User: The target is a bacterial gamma-glutamylcyclotransferase AIG2-like domain-containing protein.

Target sequence: MNDQMLYFAYGSNMSSRRLKERVPSARFRFTATLESHDLRFHKRSRDGSAKCDALETRDPQHQVIGVVFEIAQAEKAELDRHEGLGNGYEEKQVTLLTGSDDSITAFTYYATHIDSLLKPYSWYKHHVLSGAREHRFPTTYIDRIDRIETITDPTSERHALEMAIYIDKLE

Starting nanobody sequence: QLQLVESGGGLVQAGGSMRLSCAASGFTLKYILGWHRQAPGKQRELVAKIVVRKTTYDDSVKGRFTISRDNTKNTVYLQMNSLKVEDTAVYYCAAYTFKGVPLYVYWGQGTQVTVSS

Here is the predicted structure of the unmutated complex.
């Protein structure tokens, strides 16, 4: 129980509902900012689409906003497996800024397989937007994400499966 | 004209059985289908759903209710067994579809189910 890790999510895992399906111990802690990184939809996925990356740019004008979750250390390996650690994502420790001028250390994933010509599927961007809205990110940041061009998943069954987690919120 | 039409509701004694049907016209039922109910003074609640091939049920009806579909009739069903007075409600079918990203829901008009003791 007390063996906990801090995980910085900046993509589809910002949706608490989505993350908890894979990492049941996940608990929201706070939002945070990763400086000198820029959010990109350029990580090559095996499904033919792009996924999120926090690209280190070393530009102090760039930042990535995300969510820090507390997760059980025992579930780290399962999260790594779902994220494809070693197969397009790697992990690193990052220093994050919080809203009270504090800084903290957490682990995050970053892309090693990049293809800037790919576009995300519409359901993937929906997960990212849902997470950003859930955690009340600045509207200018949300608008940037919303403007990212998407493509339609040719596998309509996969689109339905990915979107089904939001059914309860449409009542 | 796109619509869902429920049928099969009515009055039944506790312990009895009833089958609700919901036929789609004007469109083909897709991957996500559900039955909801609304009891007097309560909010509408999900009772059962199909996501692709997986069925799930609210705990209050698990083991008693079965959702199914017949693609040749473009119809979804709710078989209700061992009915209780607490199951009294207006039952609505729902068909979920996607118009791009926004999830769009077609609702039926509802059918009353009344369970008497």
């Amino acid at each position: 129980m007390n063996d906990q890790m801090l995980y910085f999510a900046y993509g589809s895992n910002m949706s608490s509902r989505r993350l908890k399906e894979r990492v049941p111990s996940a608990r929201f802690r706070f939002t945070a900012t990763l400086e000198s990184h820029d959010l990109r939809f350029h990580k090559r996925s095996r499904d033919g689409s792009a996924k999120c990356d926090a690209l280190e740019t070393r530009d102090p004008q760039h930042q990535v906003i995300g969510v820090v979750f507390e997760i059980a250390q025992a579930e780290k390996a399962e999260l790594d497996r779902h994220e494809g650690l070693g197969n397009g994502y790697e992990e690193k420790q990052v220093t994050l800024l919080t809203g009270s001028d504090d800084s903290i250390t957490a682990f995050t994933y970053y892309a090693t397989h990049i293809d800037s010509l790919l576009k995300p599927y519409s359901w993937y961007k929906h997960h990212v937007l849902s997470g950003a809205r859930e955690h009340r990110f600045p509207t200018t940041y949300i608008d940037r994400i919303d403007r990212i061009e998407t493509i339609t998943d040719p596998t309509s069954e996969r689109h339905a499966l990915e979107m089904a987690i939001y059914i309860d919120k449409l009542e | 004209q796109l619509q869902l039409v429920e049928s099969g509701g009515g009055l039944v004694q506790a312990g009895g059985s009833m089958r609700l049907s919901c036929a789609a016209s004007g469109f083909t039922l897709k991957y996500i289908l559900g039955w909801h109910r609304q009891a007097p003074g309560k909010q509408r609640e999900l009772v059962a759903k199909i996501v692709v091939r997986k069925t799930t049920y609210d705990d209050s009806v698990k083991g008693r209710f079965t959702i199914s579909r017949d693609n040749t009739k473009n119809t979804v069903y709710l078989q209700m067994n061992s009915l209780k007075v607490e199951d009294t409600a207006v039952y609505y079918c729902a068909a979920y579809t996607f118009k791009g990203v926004p999830l769009y829901v077609y609702w039926g008009q509802g059918t009353q189910v009344t369970v008497s003791s």

Model: All structures and binding effects here come from computational prediction, not laboratory measurement.

User: Numbering each chain sequentially, the first round puts Y31K/Y96I into the nanobody. Is this variant going to bind the target worse?

Model: Yes, it is predicted to bind worse. Y31 in CDR1 originally rests against target S156, E157 and A160, and Y96 in CDR3 against target I167. With both rings replaced, the binder cannot be placed reliably, and neither substitution can be blamed alone.

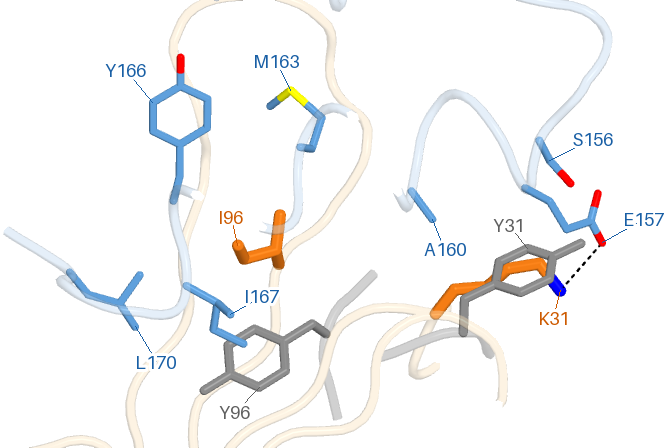
Y31K/Y96I near target S156, E157, A160 and I167, with old side chains gray, new ones orange and target residues blue. These views use one predicted model apiece and draw its polar contacts as dashes; the text follows the consensus of the predictions, so the two can differ.

User: If the working design, still the starting sequence, acquires Y31K/Y96M, which direction does binding move?

Model: Downward, in the prediction. Flexible methionine at 96 does not rescue the pair, and no dependable binding arrangement emerges. The shared Y31K may be responsible, but it is not isolated.

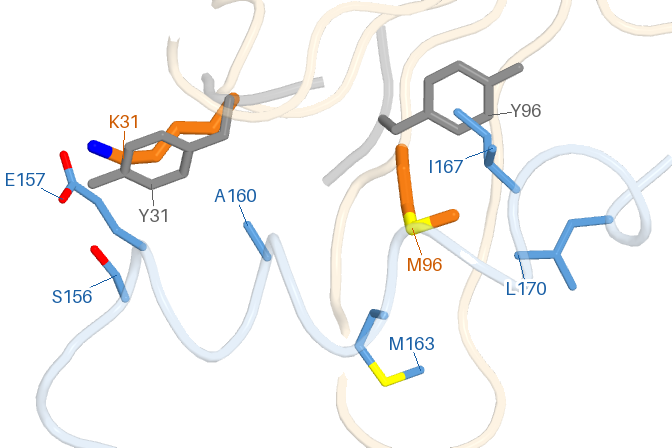
Y31K/Y96M near target S156, E157, A160 and I167.

User: Does V51I lose or gain affinity relative to the working design?

Model: It loses predicted affinity. V51 in CDR2 sits against target L161 and A164. Isoleucine leaves the binder's placement uncertain, suggesting little room for an extra carbon.

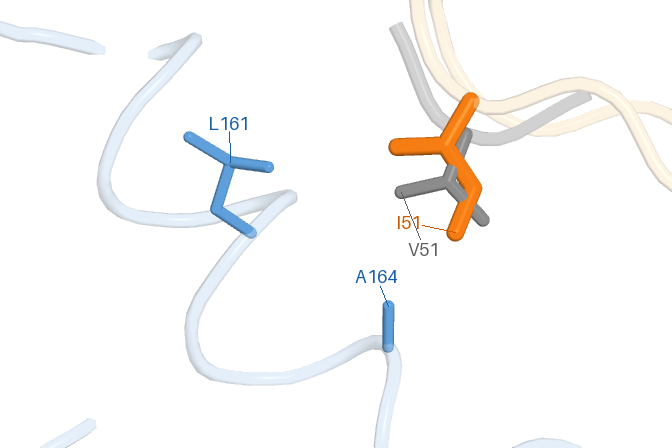
V51I laid onto the earlier design's pose, beside target L161 and A164.

User: Does L103Q make the binder stick better?

Model: No, modelled binding worsens. L103 in CDR3 touches target I167 and L170, while the variant has no clear docking position. A polar amide probably suits these oily neighbours poorly.

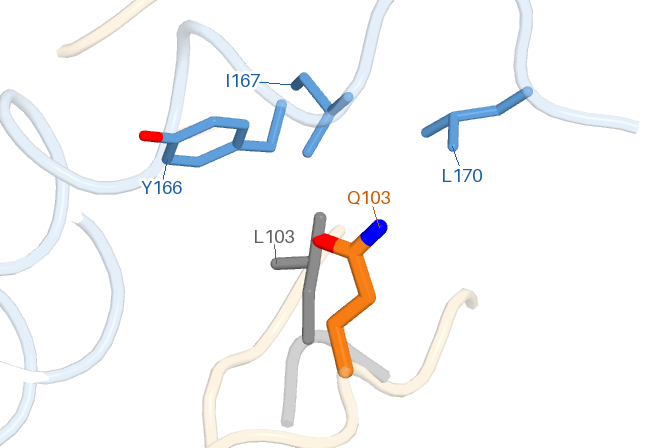
L103Q beside target Y166, I167 and L170.

User: Is L103I going to bind worse?

Model: No, it is predicted to bind better, and it becomes the working design. I103 keeps the contact with target I167 but loses L170, while the backbone of binder G100 gains a hydrogen bond to target H159. Isoleucine stays hydrophobic but branches nearer the backbone, which may settle CDR3 differently.

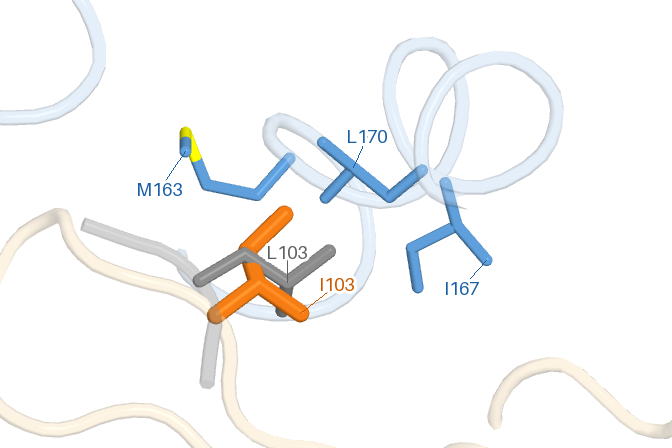
L103I beside target M163, I167 and L170.

User: Suppose the working design acquires I32F/Y96W. Which way does binding move?

Model: The expected direction is downward. I32 in CDR1 lies against target A164 and I167, and binder Y96 also meets I167. Two enlarged side chains might crowd that spot, though the variant's geometry is too uncertain to tell.

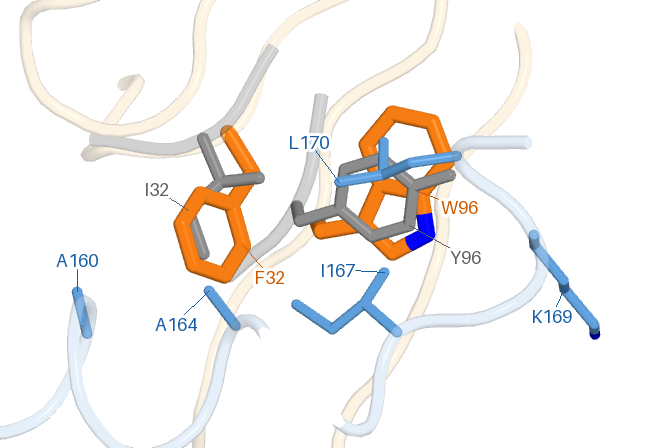
I32F/Y96W near target A160, A164, I167 and L170.

User: Does V51L/Y96V lose or gain affinity?

Model: It loses a great deal of predicted affinity, and no convincing complex forms. Beforehand, binder V51 touches target A164 and binder Y96 touches target I167. Added bulk at 51, the missing ring at 96, or both could be responsible.

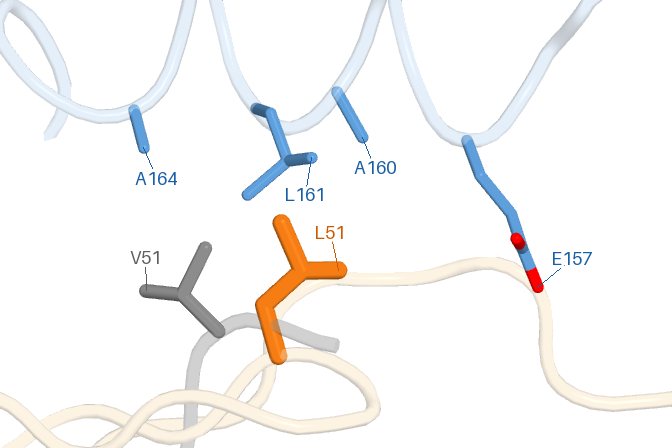
V51L beside target E157, A160, L161 and A164.

User: Does V52F make the binder stick better in this round?

Model: No, computed binding is worse. V52 in CDR2 nestles against target E157 and L161. Phenylalanine leaves the docking unresolved, perhaps because its ring is too large for that space.

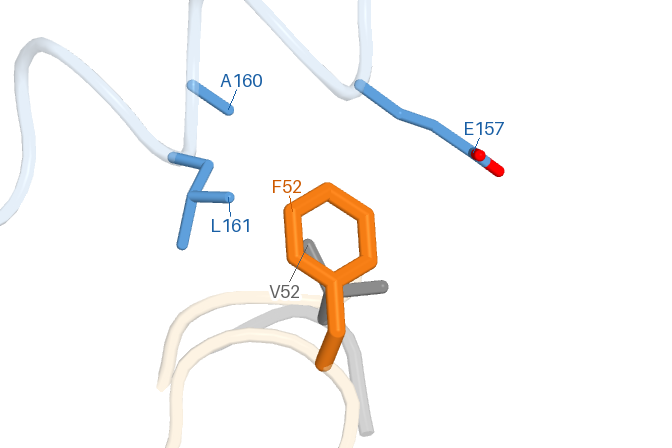
V52F beside target E157, A160 and L161.

User: Is Y31T going to bind worse?

Model: Yes, worse, according to the prediction. Binder Y31 now hydrogen-bonds to target S156 and covers S156, E157 and A160. Threonine also has a hydroxyl but is probably too short to span that surface, and the variant finds no reliable placement.

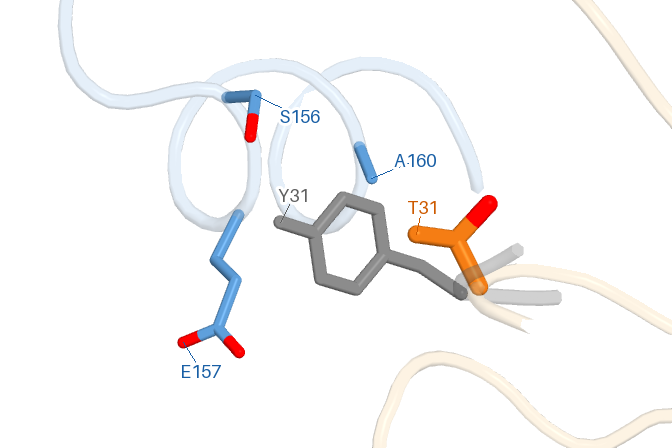
Y31T beside target S156, E157 and A160.

User: If the working design takes on G100A, where does binding go?

Model: Sharply downward, as modelled. G100 in CDR3 makes the backbone hydrogen bond to target H159, and with alanine the whole arrangement becomes doubtful. The loop may need a backbone shape that only glycine adopts easily.

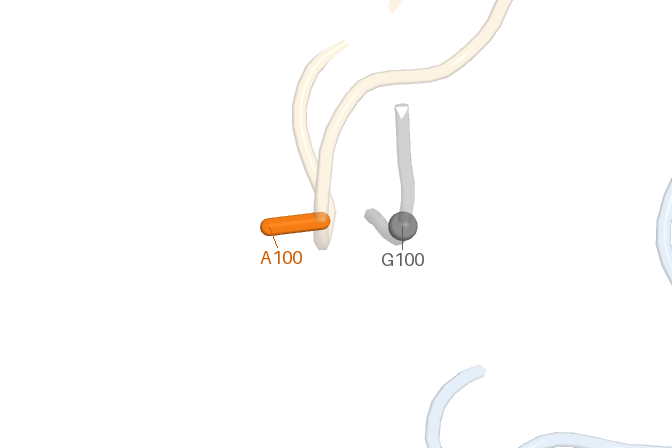
G100A, with no target residue close enough to be drawn.

User: Does K30G lose or gain affinity?

Model: It gains predicted affinity and joins L103I in the working design. Neither lysine nor glycine at this CDR1 position touches the target consistently, so the contacts do not explain the gain.

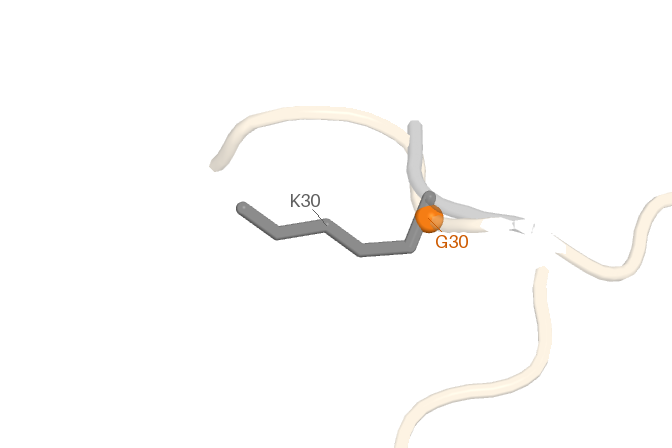
K30G, with no target residue near enough to show.

User: Does I32T make the binder stick better?

Model: No, it is expected to weaken binding. Binder I32 presses against target A164 and I167, whereas T32 only grazes A160 and I167. The binder shifts, and its R53 loses a salt bridge to target E157. New contacts do not compensate: binder L46 meets target D168, binder V51 meets target A160, and binder K49 hydrogen-bonds to the backbone of target A164. Smaller, more polar threonine seems a poor match for this hydrophobic patch.

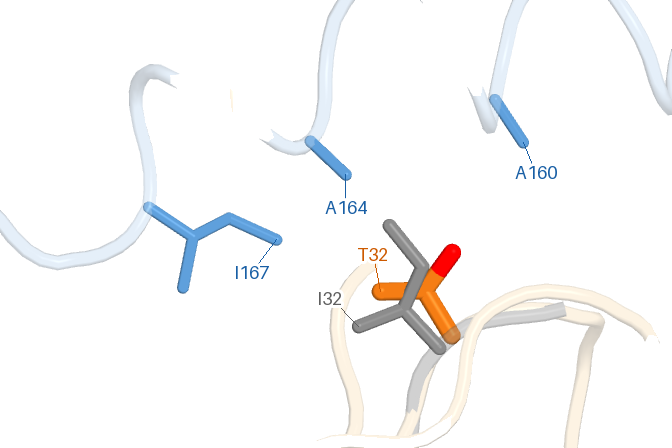
I32T beside target A160, A164 and I167.

User: This round brings K49R/R53H, both in CDR2. Is that variant going to bind worse?

Model: No, the prediction is better binding, and both substitutions enter the working design. Binder K49 hydrogen-bonds to the backbone of target D168, while R49 forms salt bridges with target D168 and E171 and leans on I167. Arginine's broad charged tip is well suited to spanning two acids. Binder Y96 also gains contact with target L170 and E171, including a hydrogen bond to the latter. Meanwhile, binder H53 merely brushes target E157, giving up R53's salt bridge. This round alone cannot divide the credit.

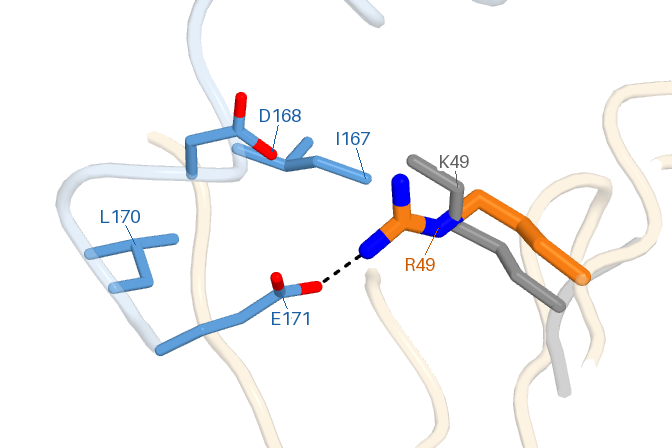
K49R beside target I167, D168, L170 and E171.

User: If the working design acquires Y31L, which direction does binding move?

Model: Probably nowhere; predicted binding stays about flat, and Y31 is retained. Leucine loses the hydrogen bond to target S156 but still covers S156, E157 and A160. Alongside the threonine result, this suggests that nonpolar bulk matters more here than a hydroxyl.

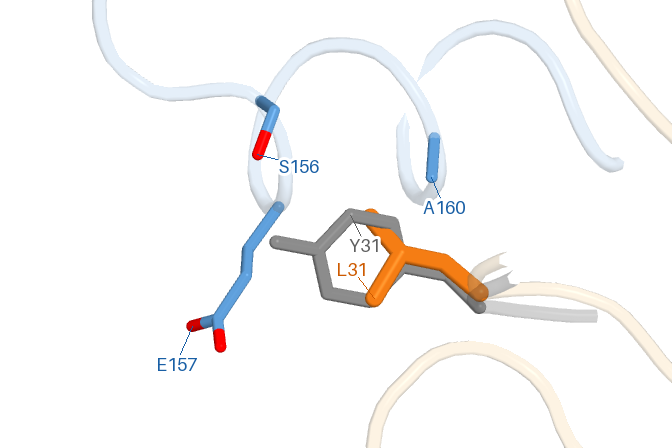
Y31L beside target S156, E157 and A160.

User: Does F98Y lose or gain affinity?

Model: It loses heavily in computed affinity. F98 in CDR3 contacts target H159, A160 and M163, and tyrosine gives up M163. Binder Y96 also loses target L170, and binder V101 loses target S122. The added hydroxyl may fit poorly at this site and displace the loop.

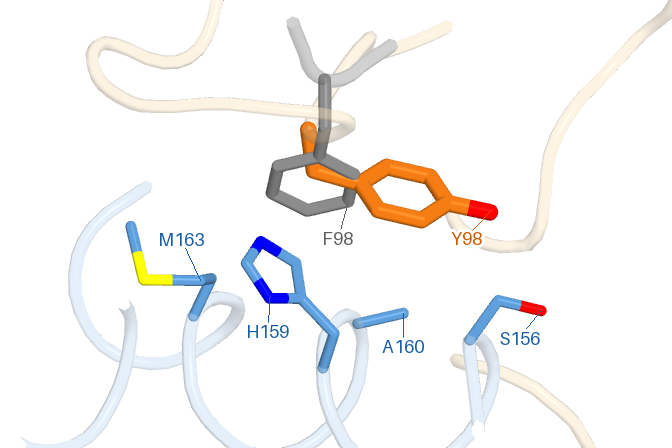
F98Y beside target S156, H159, A160 and M163.

User: Does the pair F98Y/V101P make the binder stick better?

Model: No, modelled binding is far worse than the working design's. Binder Y98 makes a backbone hydrogen bond to target H159, but of its former packing partners keeps only A160. In CDR3, V101 touches target S122 and H126, whereas P101 touches H126 and M163. The bond from binder G100 to target H159 disappears, as does the contact from binder framework W107 to target E171. Proline does not rescue F98Y, though its own effect is unclear.

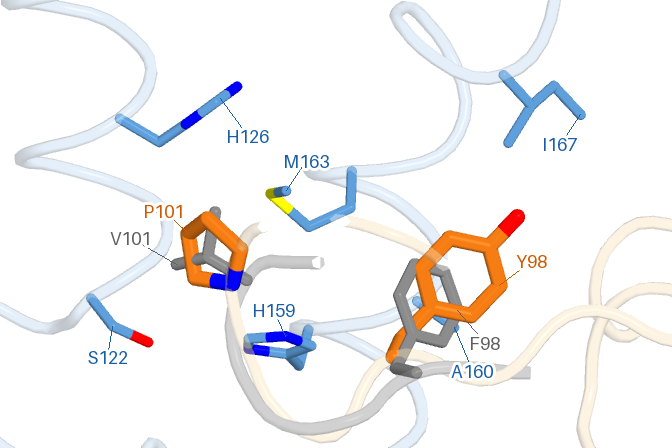
F98Y/V101P near target S122, H126, H159, A160 and M163.

User: Is R49K, with H53 left in place, going to bind worse?

Model: Yes, far worse in the prediction. Binder R49 contacts target I167 and pairs with D168 and E171, while lysine only skims target A164. Binder Y96 also loses its hold on target L170 and E171, hydrogen bond included. This isolates arginine's contribution and suggests that positive charge is not enough without its reach and shape.

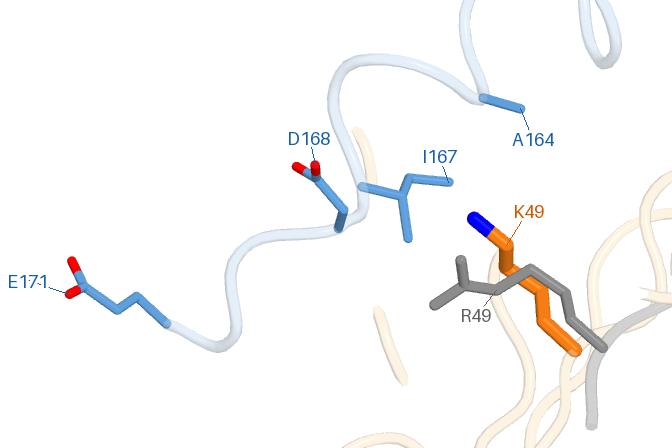
R49K beside target A164, I167, D168 and E171.

User: Which design comes out best overall?

Model: The one carrying K30G/K49R/R53H/L103I. It is predicted to bind far better than the starting nanobody, with moderate confidence in the modelled interface.

Final sequence: QLQLVESGGGLVQAGGSMRLSCAASGFTLGYILGWHRQAPGKQRELVARIVVHKTTYDDSVKGRFTISRDNTKNTVYLQMNSLKVEDTAVYYCAAYTFKGVPIYVYWGQGTQVTVSS

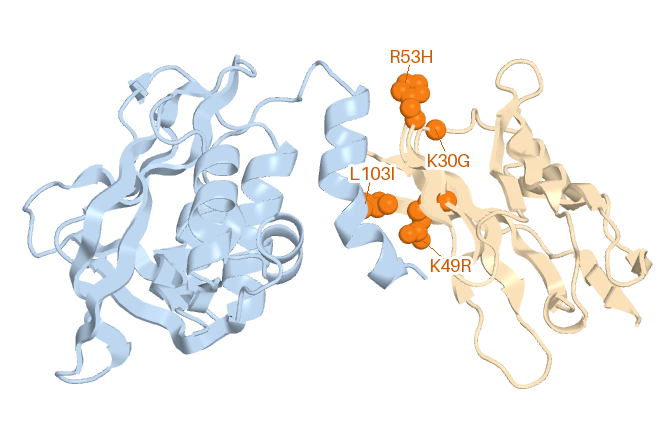
The whole final complex, with the target pale blue, the binder pale orange and side chains that differ from the start as orange spheres.

User: What does this target want from a binder?

Model: The predictions favor closely fitted hydrophobic side chains along the target's helical stretch from S156 to L170. Binder I32 covers target A164 and I167, while the small binder residues V51 and V52 flank target L161. At binder position 31, either tyrosine or leucine serves against target S156, E157 and A160.

At the acidic end of that stretch, they favor arginine at binder position 49, bridging target D168 and E171. Binder Y96 lies against target I167 and L170 and hydrogen-bonds to E171, which binder W107 also touches.

In CDR3, they favor phenylalanine at 98 against target H159, A160 and M163, and glycine at 100 for the backbone bond to H159. Binder V101 reaches target S122 and H126, and binder I103 meets target M163, I167 and L170 in the final complex. Glycine at binder position 30 is favored without any steady contact, while H53 has no demonstrated benefit of its own.

The predictions argue against enlarging binder positions 51 or 52, placing threonine at 31 or 32, or using lysine at 49, tyrosine at 98, alanine at 100 or glutamine at 103. Replacing binder Y96 also looks risky, although every such substitution comes paired with another.